Scientist: The site on this target, a Rho termination factor N-terminal domain-containing protein from Hyphomicrobiales, is largely helical and mixes leucines and isoleucines with charged side chains. How does a nanobody cover the greasy surface while accommodating the charges?

Target: MSRYTVEITNGTATDAQGTIGYDPPLRTFFLQGFPHPKTDECALWFGTFLEEFLTLESIIKTARAQGYEVRGLKREMILAMLNEAGPPHPPSLGERLGIVR

Starting nanobody: EVKLVESGGGLVQPGGSLRLSCAASGSISDFFNIGWYRQTPGKQRDLVADIYITGGKNYGDSVKGRFTISRDNTKNTVYLQMNSLKPEDTAVYYCYGRDLGMDEYWGQGTQVTVSS

Colleague: The structures here are models, and every effect on binding is computed from them, not measured. Numbering runs sequentially along each chain, without an antibody scheme. At the start, the binder's Phe32 (CDR1), Ile53 (CDR2) and Leu100 (CDR3) gather around target Ile78, while its Met102 (CDR3) covers target Leu56, Glu57 and Ile60. Binder Tyr52 and Arg98 make polar contacts with target Glu57, and binder Asp103 pairs with target Arg64.

Scientist: Is M102N harmful or helpful to the complex?

Colleague: Very harmful, by prediction. Met102 lies against target Leu56, Glu57 and Ile60, with a backbone hydrogen bond to Arg64. With asparagine, no reliable pose emerges. A short, polar amide is probably poor cover for that hydrophobic patch.

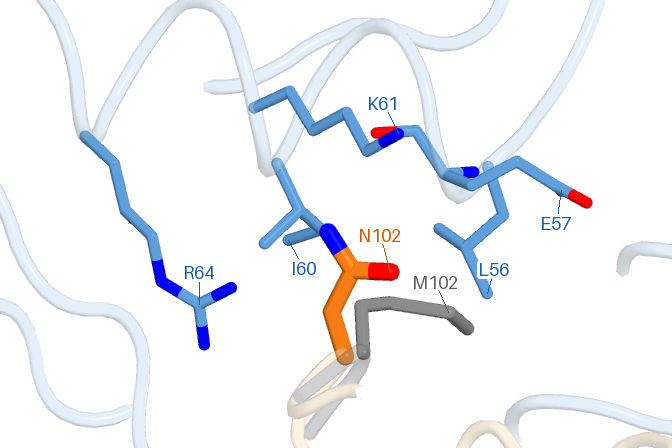
M102N overlaid on the earlier pose near target Leu56, Glu57, Ile60 and Arg64, with the old side chain gray, the new one orange and target residues blue. Dashes in these pictures mark polar contacts in a single prediction; only those that persist from model to model count as bonds in the text.

Scientist: Tell me what I53Y/D103Q does to affinity.

Colleague: It lowers predicted affinity sharply. Ile53 normally rests against target Arg75, Ile78 and Leu79, and Asp103 forms a salt bridge with target Arg64. The variant's placement is uncertain. Tyrosine may be too bulky and glutamine removes a charge, but I can't separate the two.

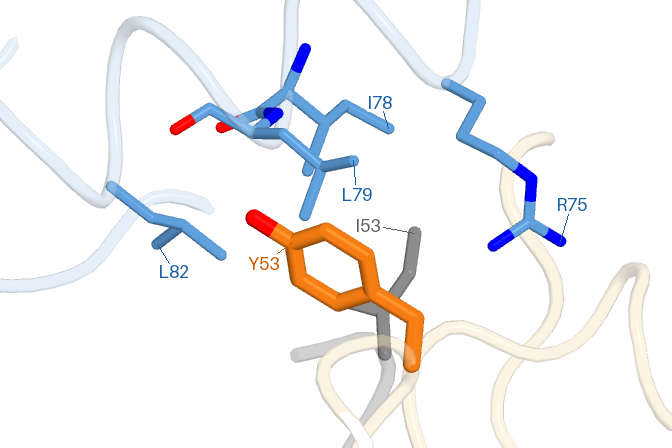
I53Y overlaid on the earlier pose beside target Arg75, Ile78, Leu79 and Leu82.

Scientist: Is the effect of F32Y positive, negative or null?

Colleague: Positive, in the model. Phe32 contacts target Glu57, Ile78 and Leu82. Tyrosine trades Leu82 for Leu56 and adds a hydrogen bond to Glu57, although binder Ile53 loses touch with Ile78. A ring with a polar tip plausibly suits this border between grease and charge. This becomes the best design so far.

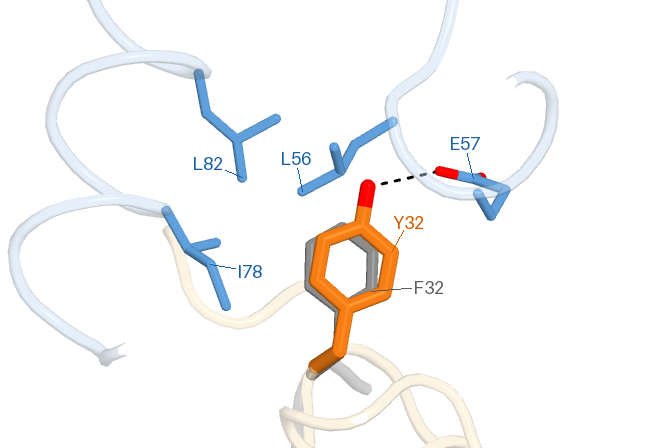
F32Y among target Leu56, Glu57, Ile78 and Leu82.

Scientist: Does adding R98P help or harm?

Colleague: It is predicted to harm. Arg98, in CDR3, lies along target Glu57, whereas proline makes no lasting contact and may constrain the loop. A new salt bridge from binder Glu104 to target Lys61 evidently doesn't compensate, so Arg98 stays.

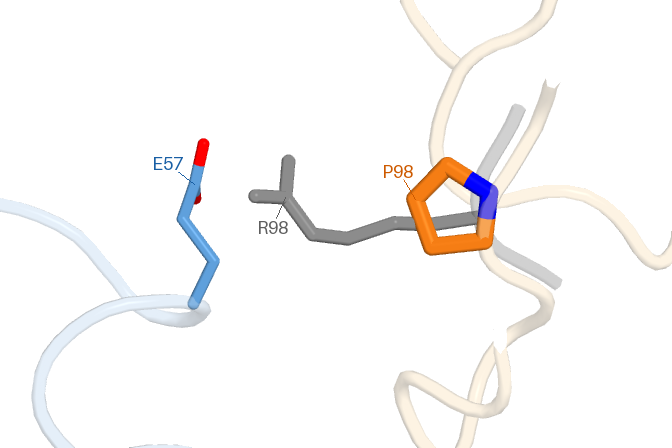
R98P beside target Glu57.

Scientist: What does L100W/D103E do to affinity?

Colleague: Computed affinity falls steeply. Leu100 sits against target Arg75 and Ile78, and Asp103 pairs with target Arg64, but the variant has no dependable pose. Both replacements are larger, so crowding or a misplaced charge could be responsible.

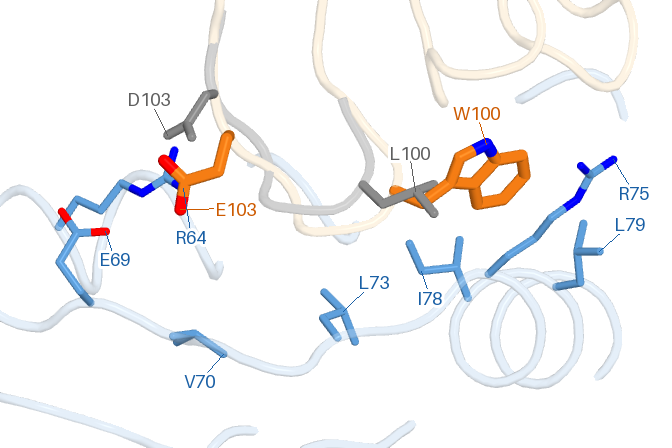
L100W/D103E near target Arg64, Leu73, Arg75 and Ile78.

Scientist: Is K57T/M102F/D103N positive, negative or null?

Colleague: The predicted effect is positive. Phe102 covers the same target Leu56, Glu57 and Ile60 as methionine, without the backbone bond to Arg64. Asn103 gives up the salt bridge and only grazes Arg64, and binder position 57, in CDR2, has no stable contact either way. Elsewhere, binder Leu100 reaches target Lys74, binder Tyr32 loses target Leu56 and Glu57, and the framework's Arg71 comes near the like-charged target Arg75. A rigid ring may fill the hydrophobic patch well enough to offset the losses, though no substitution is tested alone. All three enter the best design so far.

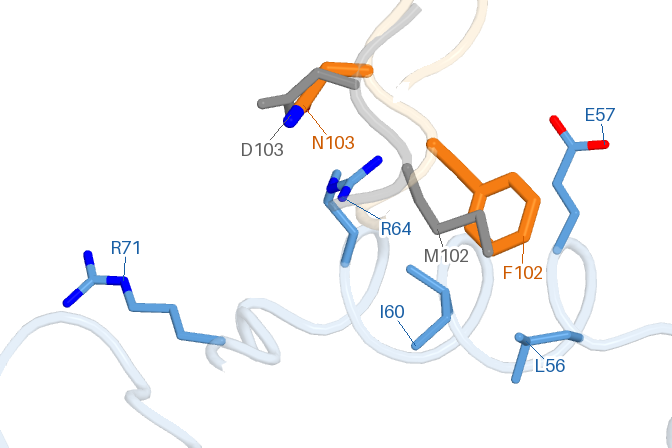
M102F/D103N near target Leu56, Glu57, Ile60 and Arg64.

Scientist: From there, is F102T helpful or harmful?

Colleague: Severely harmful, the model says. The ring spanning target Leu56, Glu57 and Ile60 is gone, and the binder can't be placed with confidence. Threonine is probably too short and polar to replace it.

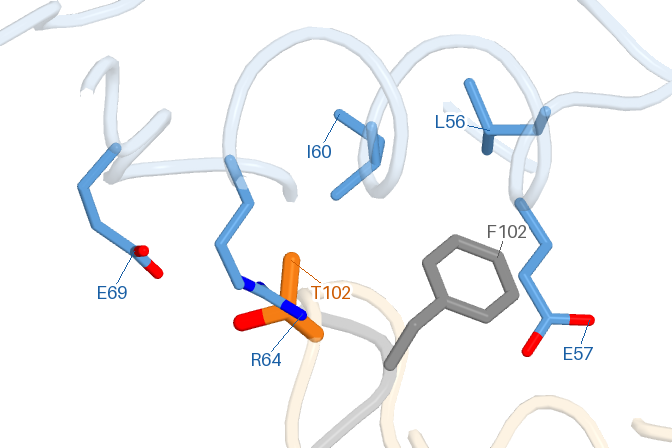
F102T overlaid on the earlier pose near target Leu56, Glu57 and Ile60.

Scientist: Tell me what Y32F/I53Q does to affinity.

Colleague: It lowers it greatly, as predicted. Tyr32 touches target Ile78, and Ile53 contacts target Arg75, Ile78 and Leu79; the variant yields no trustworthy pose. An amide seems ill suited to those hydrocarbon surfaces, but losing the tyrosine hydroxyl may also count.

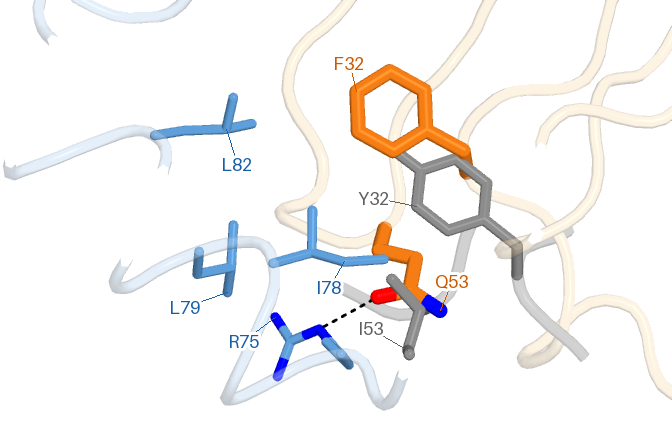
Y32F/I53Q beside target Arg75, Ile78, Leu79 and Leu82.

Scientist: And is the effect of F102S positive, negative or null?

Colleague: Strongly negative, by prediction, with the pose unresolved. Serine offers almost nothing to bury against target Leu56 and Ile60. Alongside asparagine and threonine, it suggests that position 102 needs hydrophobic bulk.

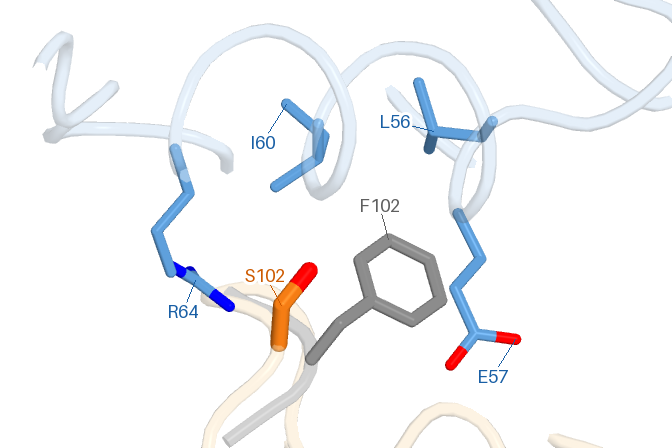
F102S overlaid on the earlier pose near target Leu56, Glu57 and Ile60.

Scientist: Does Y32L/R98L/G101N help or harm the complex?

Colleague: It harms the modelled complex, and the binder shifts. Position 32 moves from target Ile78 to Leu82. Leu98 still touches target Glu57 but cannot form arginine's salt bridge, while Asn101, in CDR3, keeps glycine's backbone bond to target Arg64. Binder Asp30 gains a salt bridge to target Arg75, and binder Thr54 and Phe102 reach target Leu82 and Leu73 respectively, but Leu100 loses target Lys74. The missing Glu57 pairing is one possible cause among several.

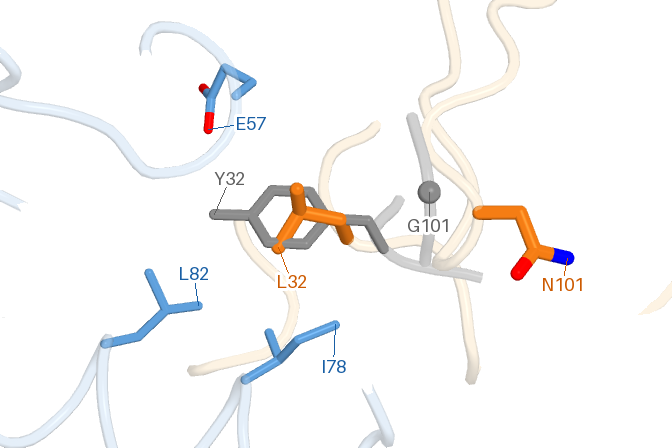
Y32L/G101N with target Glu57, Ile78 and Leu82.

Scientist: What does I53L/T54S/N103D do to affinity?

Colleague: Expected affinity drops a long way. Leu53 meets the same target Arg75, Ile78 and Leu79. Ser54, like threonine, only brushes target Leu79 and Leu82, and Asp103 doesn't recover its salt bridge to target Arg64. The pose shifts, drawing binder Arg71 away from target Arg75. These contacts don't explain so large a loss.

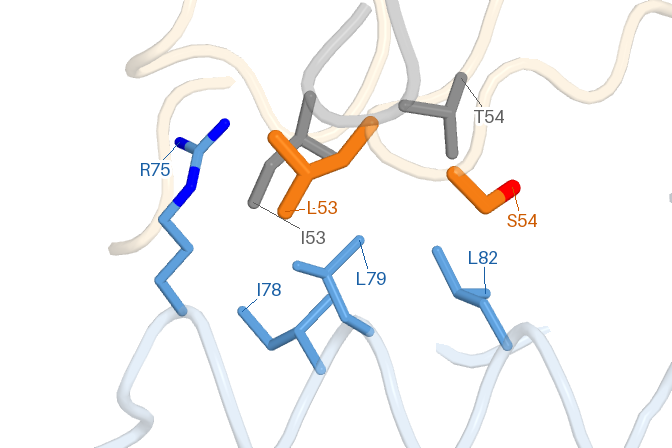
I53L/T54S near target Arg75, Ile78, Leu79 and Leu82.

Scientist: Is S29E/L100F positive, negative or null?

Colleague: Positive, according to the predictions. Glu29, in CDR1, keeps serine's backbone hydrogen bond to target Arg75. Phe100 retains leucine's contacts with target Lys74, Arg75 and Ile78 and adds Leu73. The broader ring may cover more nonpolar surface, and glutamate may suit the positive surroundings, although it forms no salt bridge. The pair is carried forward in the best design so far.

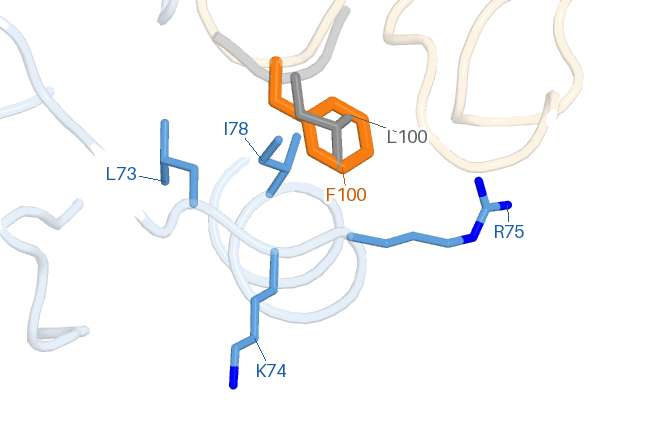
L100F against target Leu73, Lys74, Arg75 and Ile78.

Scientist: Is Y32F/I53G/F100L harmful or helpful?

Colleague: It is computed to be very harmful. Phe32 keeps tyrosine's current contacts, target Ile78 and Leu82. Gly53 loses isoleucine's packing and its backbone bond to target Arg75, hardly reaching that residue, and Leu100 lets go of target Leu73 and Arg75. The binder shifts and its Phe31 gains a backbone bond to Arg75, but the thinner hydrophobic cover probably matters more.

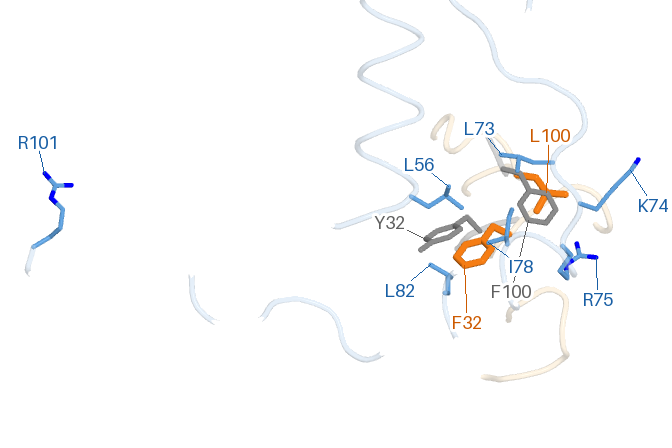
Y32F/F100L near target Leu73, Lys74, Arg75, Ile78 and Leu82.

Scientist: Tell me what Y32F/N58K/F102M does to affinity.

Colleague: It lowers predicted affinity drastically. Beforehand, Tyr32 contacts target Ile78 and Leu82, Phe102 covers target Leu56, Glu57 and Ile60, and Asn58, in CDR2, makes no consistent contact. Afterwards there is no credible pose, so I can't say which interaction gives way.

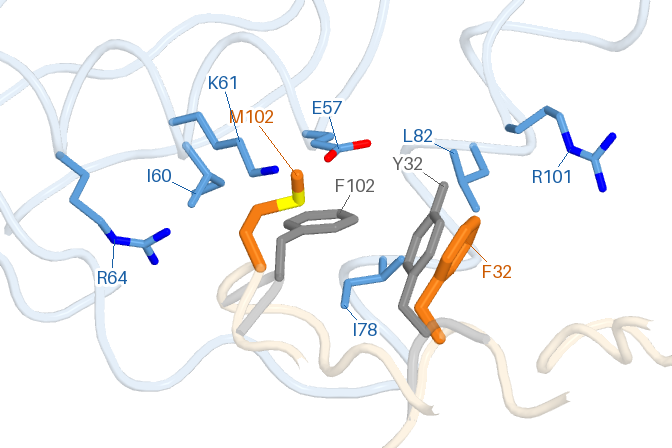
Y32F/F102M overlaid on the earlier pose near target Glu57, Ile60, Ile78 and Leu82.

Scientist: Is the effect of E29F/N58K/F100L positive, negative or null?

Colleague: Negative, in the model. Phe29 loses the backbone bond to target Arg75, and Leu100 loses target Leu73 while keeping Lys74, Arg75 and Ile78. Lys58, like asparagine, stays out of regular contact. Either lost interaction could contribute.

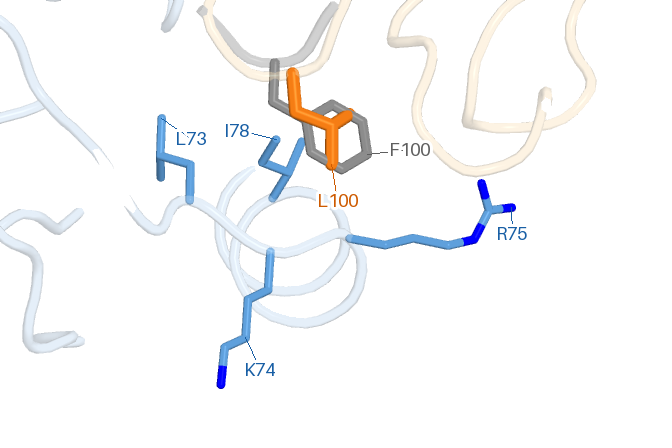
F100L beside target Leu73, Lys74, Arg75 and Ile78.

Scientist: Does Y32F/F102M help or harm without N58K?

Colleague: It does great harm, by prediction, so the earlier loss doesn't require Lys58. Replacing Tyr32, against target Ile78 and Leu82, and Phe102, against target Leu56, Glu57 and Ile60, leaves the pose uncertain. Yet the starting design has both Phe32 and Met102, so their suitability seems to depend on the other substitutions.

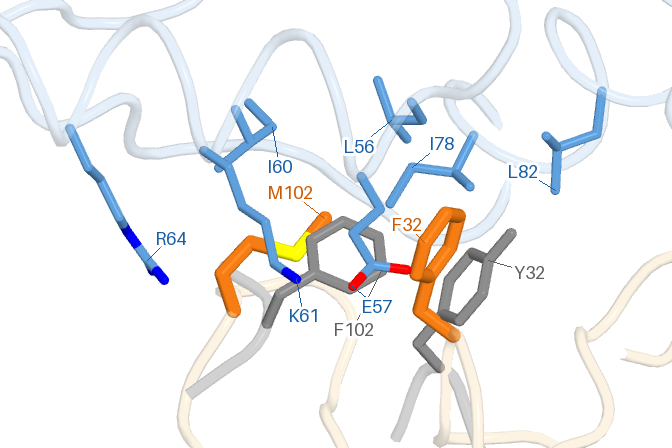
Y32F/F102M near target Leu56, Glu57, Ile60, Ile78 and Leu82.

Scientist: Which design comes out best overall?

Colleague: The one carrying S29E/F32Y/K57T/L100F/M102F/D103N. It is predicted to bind far better than the start, with a confidently modelled interface.

Final nanobody: EVKLVESGGGLVQPGGSLRLSCAASGSIEDFYNIGWYRQTPGKQRDLVADIYITGGTNYGDSVKGRFTISRDNTKNTVYLQMNSLKPEDTAVYYCYGRDFGFNEYWGQGTQVTVSS

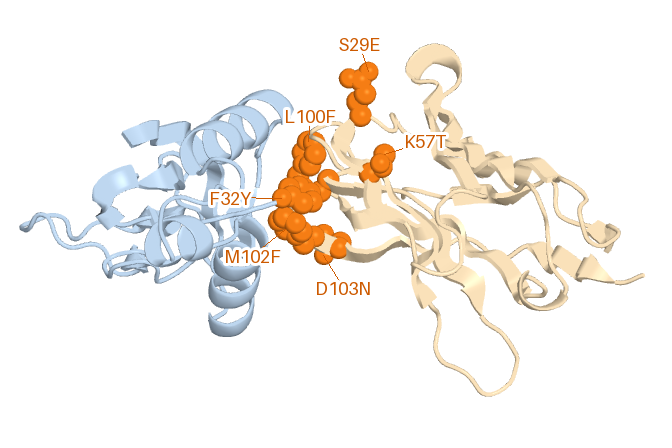
The whole final complex, with the target pale blue, the binder pale orange and side chains that differ from the start as orange spheres.

Scientist: So what does this target want from a binder?

Colleague: The predictions favor hydrophobic cover over two patches. On one, binder position 102 needs a large nonpolar side chain, phenylalanine in the best design, against target Leu56, Glu57 and Ile60. On the other, binder Tyr32, Ile53 and Phe100 surround target Ile78 and between them reach Leu73, Lys74, Arg75, Leu79 and Leu82.

Around these patches, binder Arg98 pairs with target Glu57, and binder Tyr52 rests against target Arg101. Backbone hydrogen bonds run from binder Glu29 and Ile53 to target Arg75, and from binder Gly101 to target Arg64. The salt bridge at binder position 103 appears dispensable.

The predictions argue against small polar residues at 102 and proline at 98. Every replacement of Ile53 also fares badly, as does tryptophan at 100, though always alongside other substitutions, so those warnings are less certain.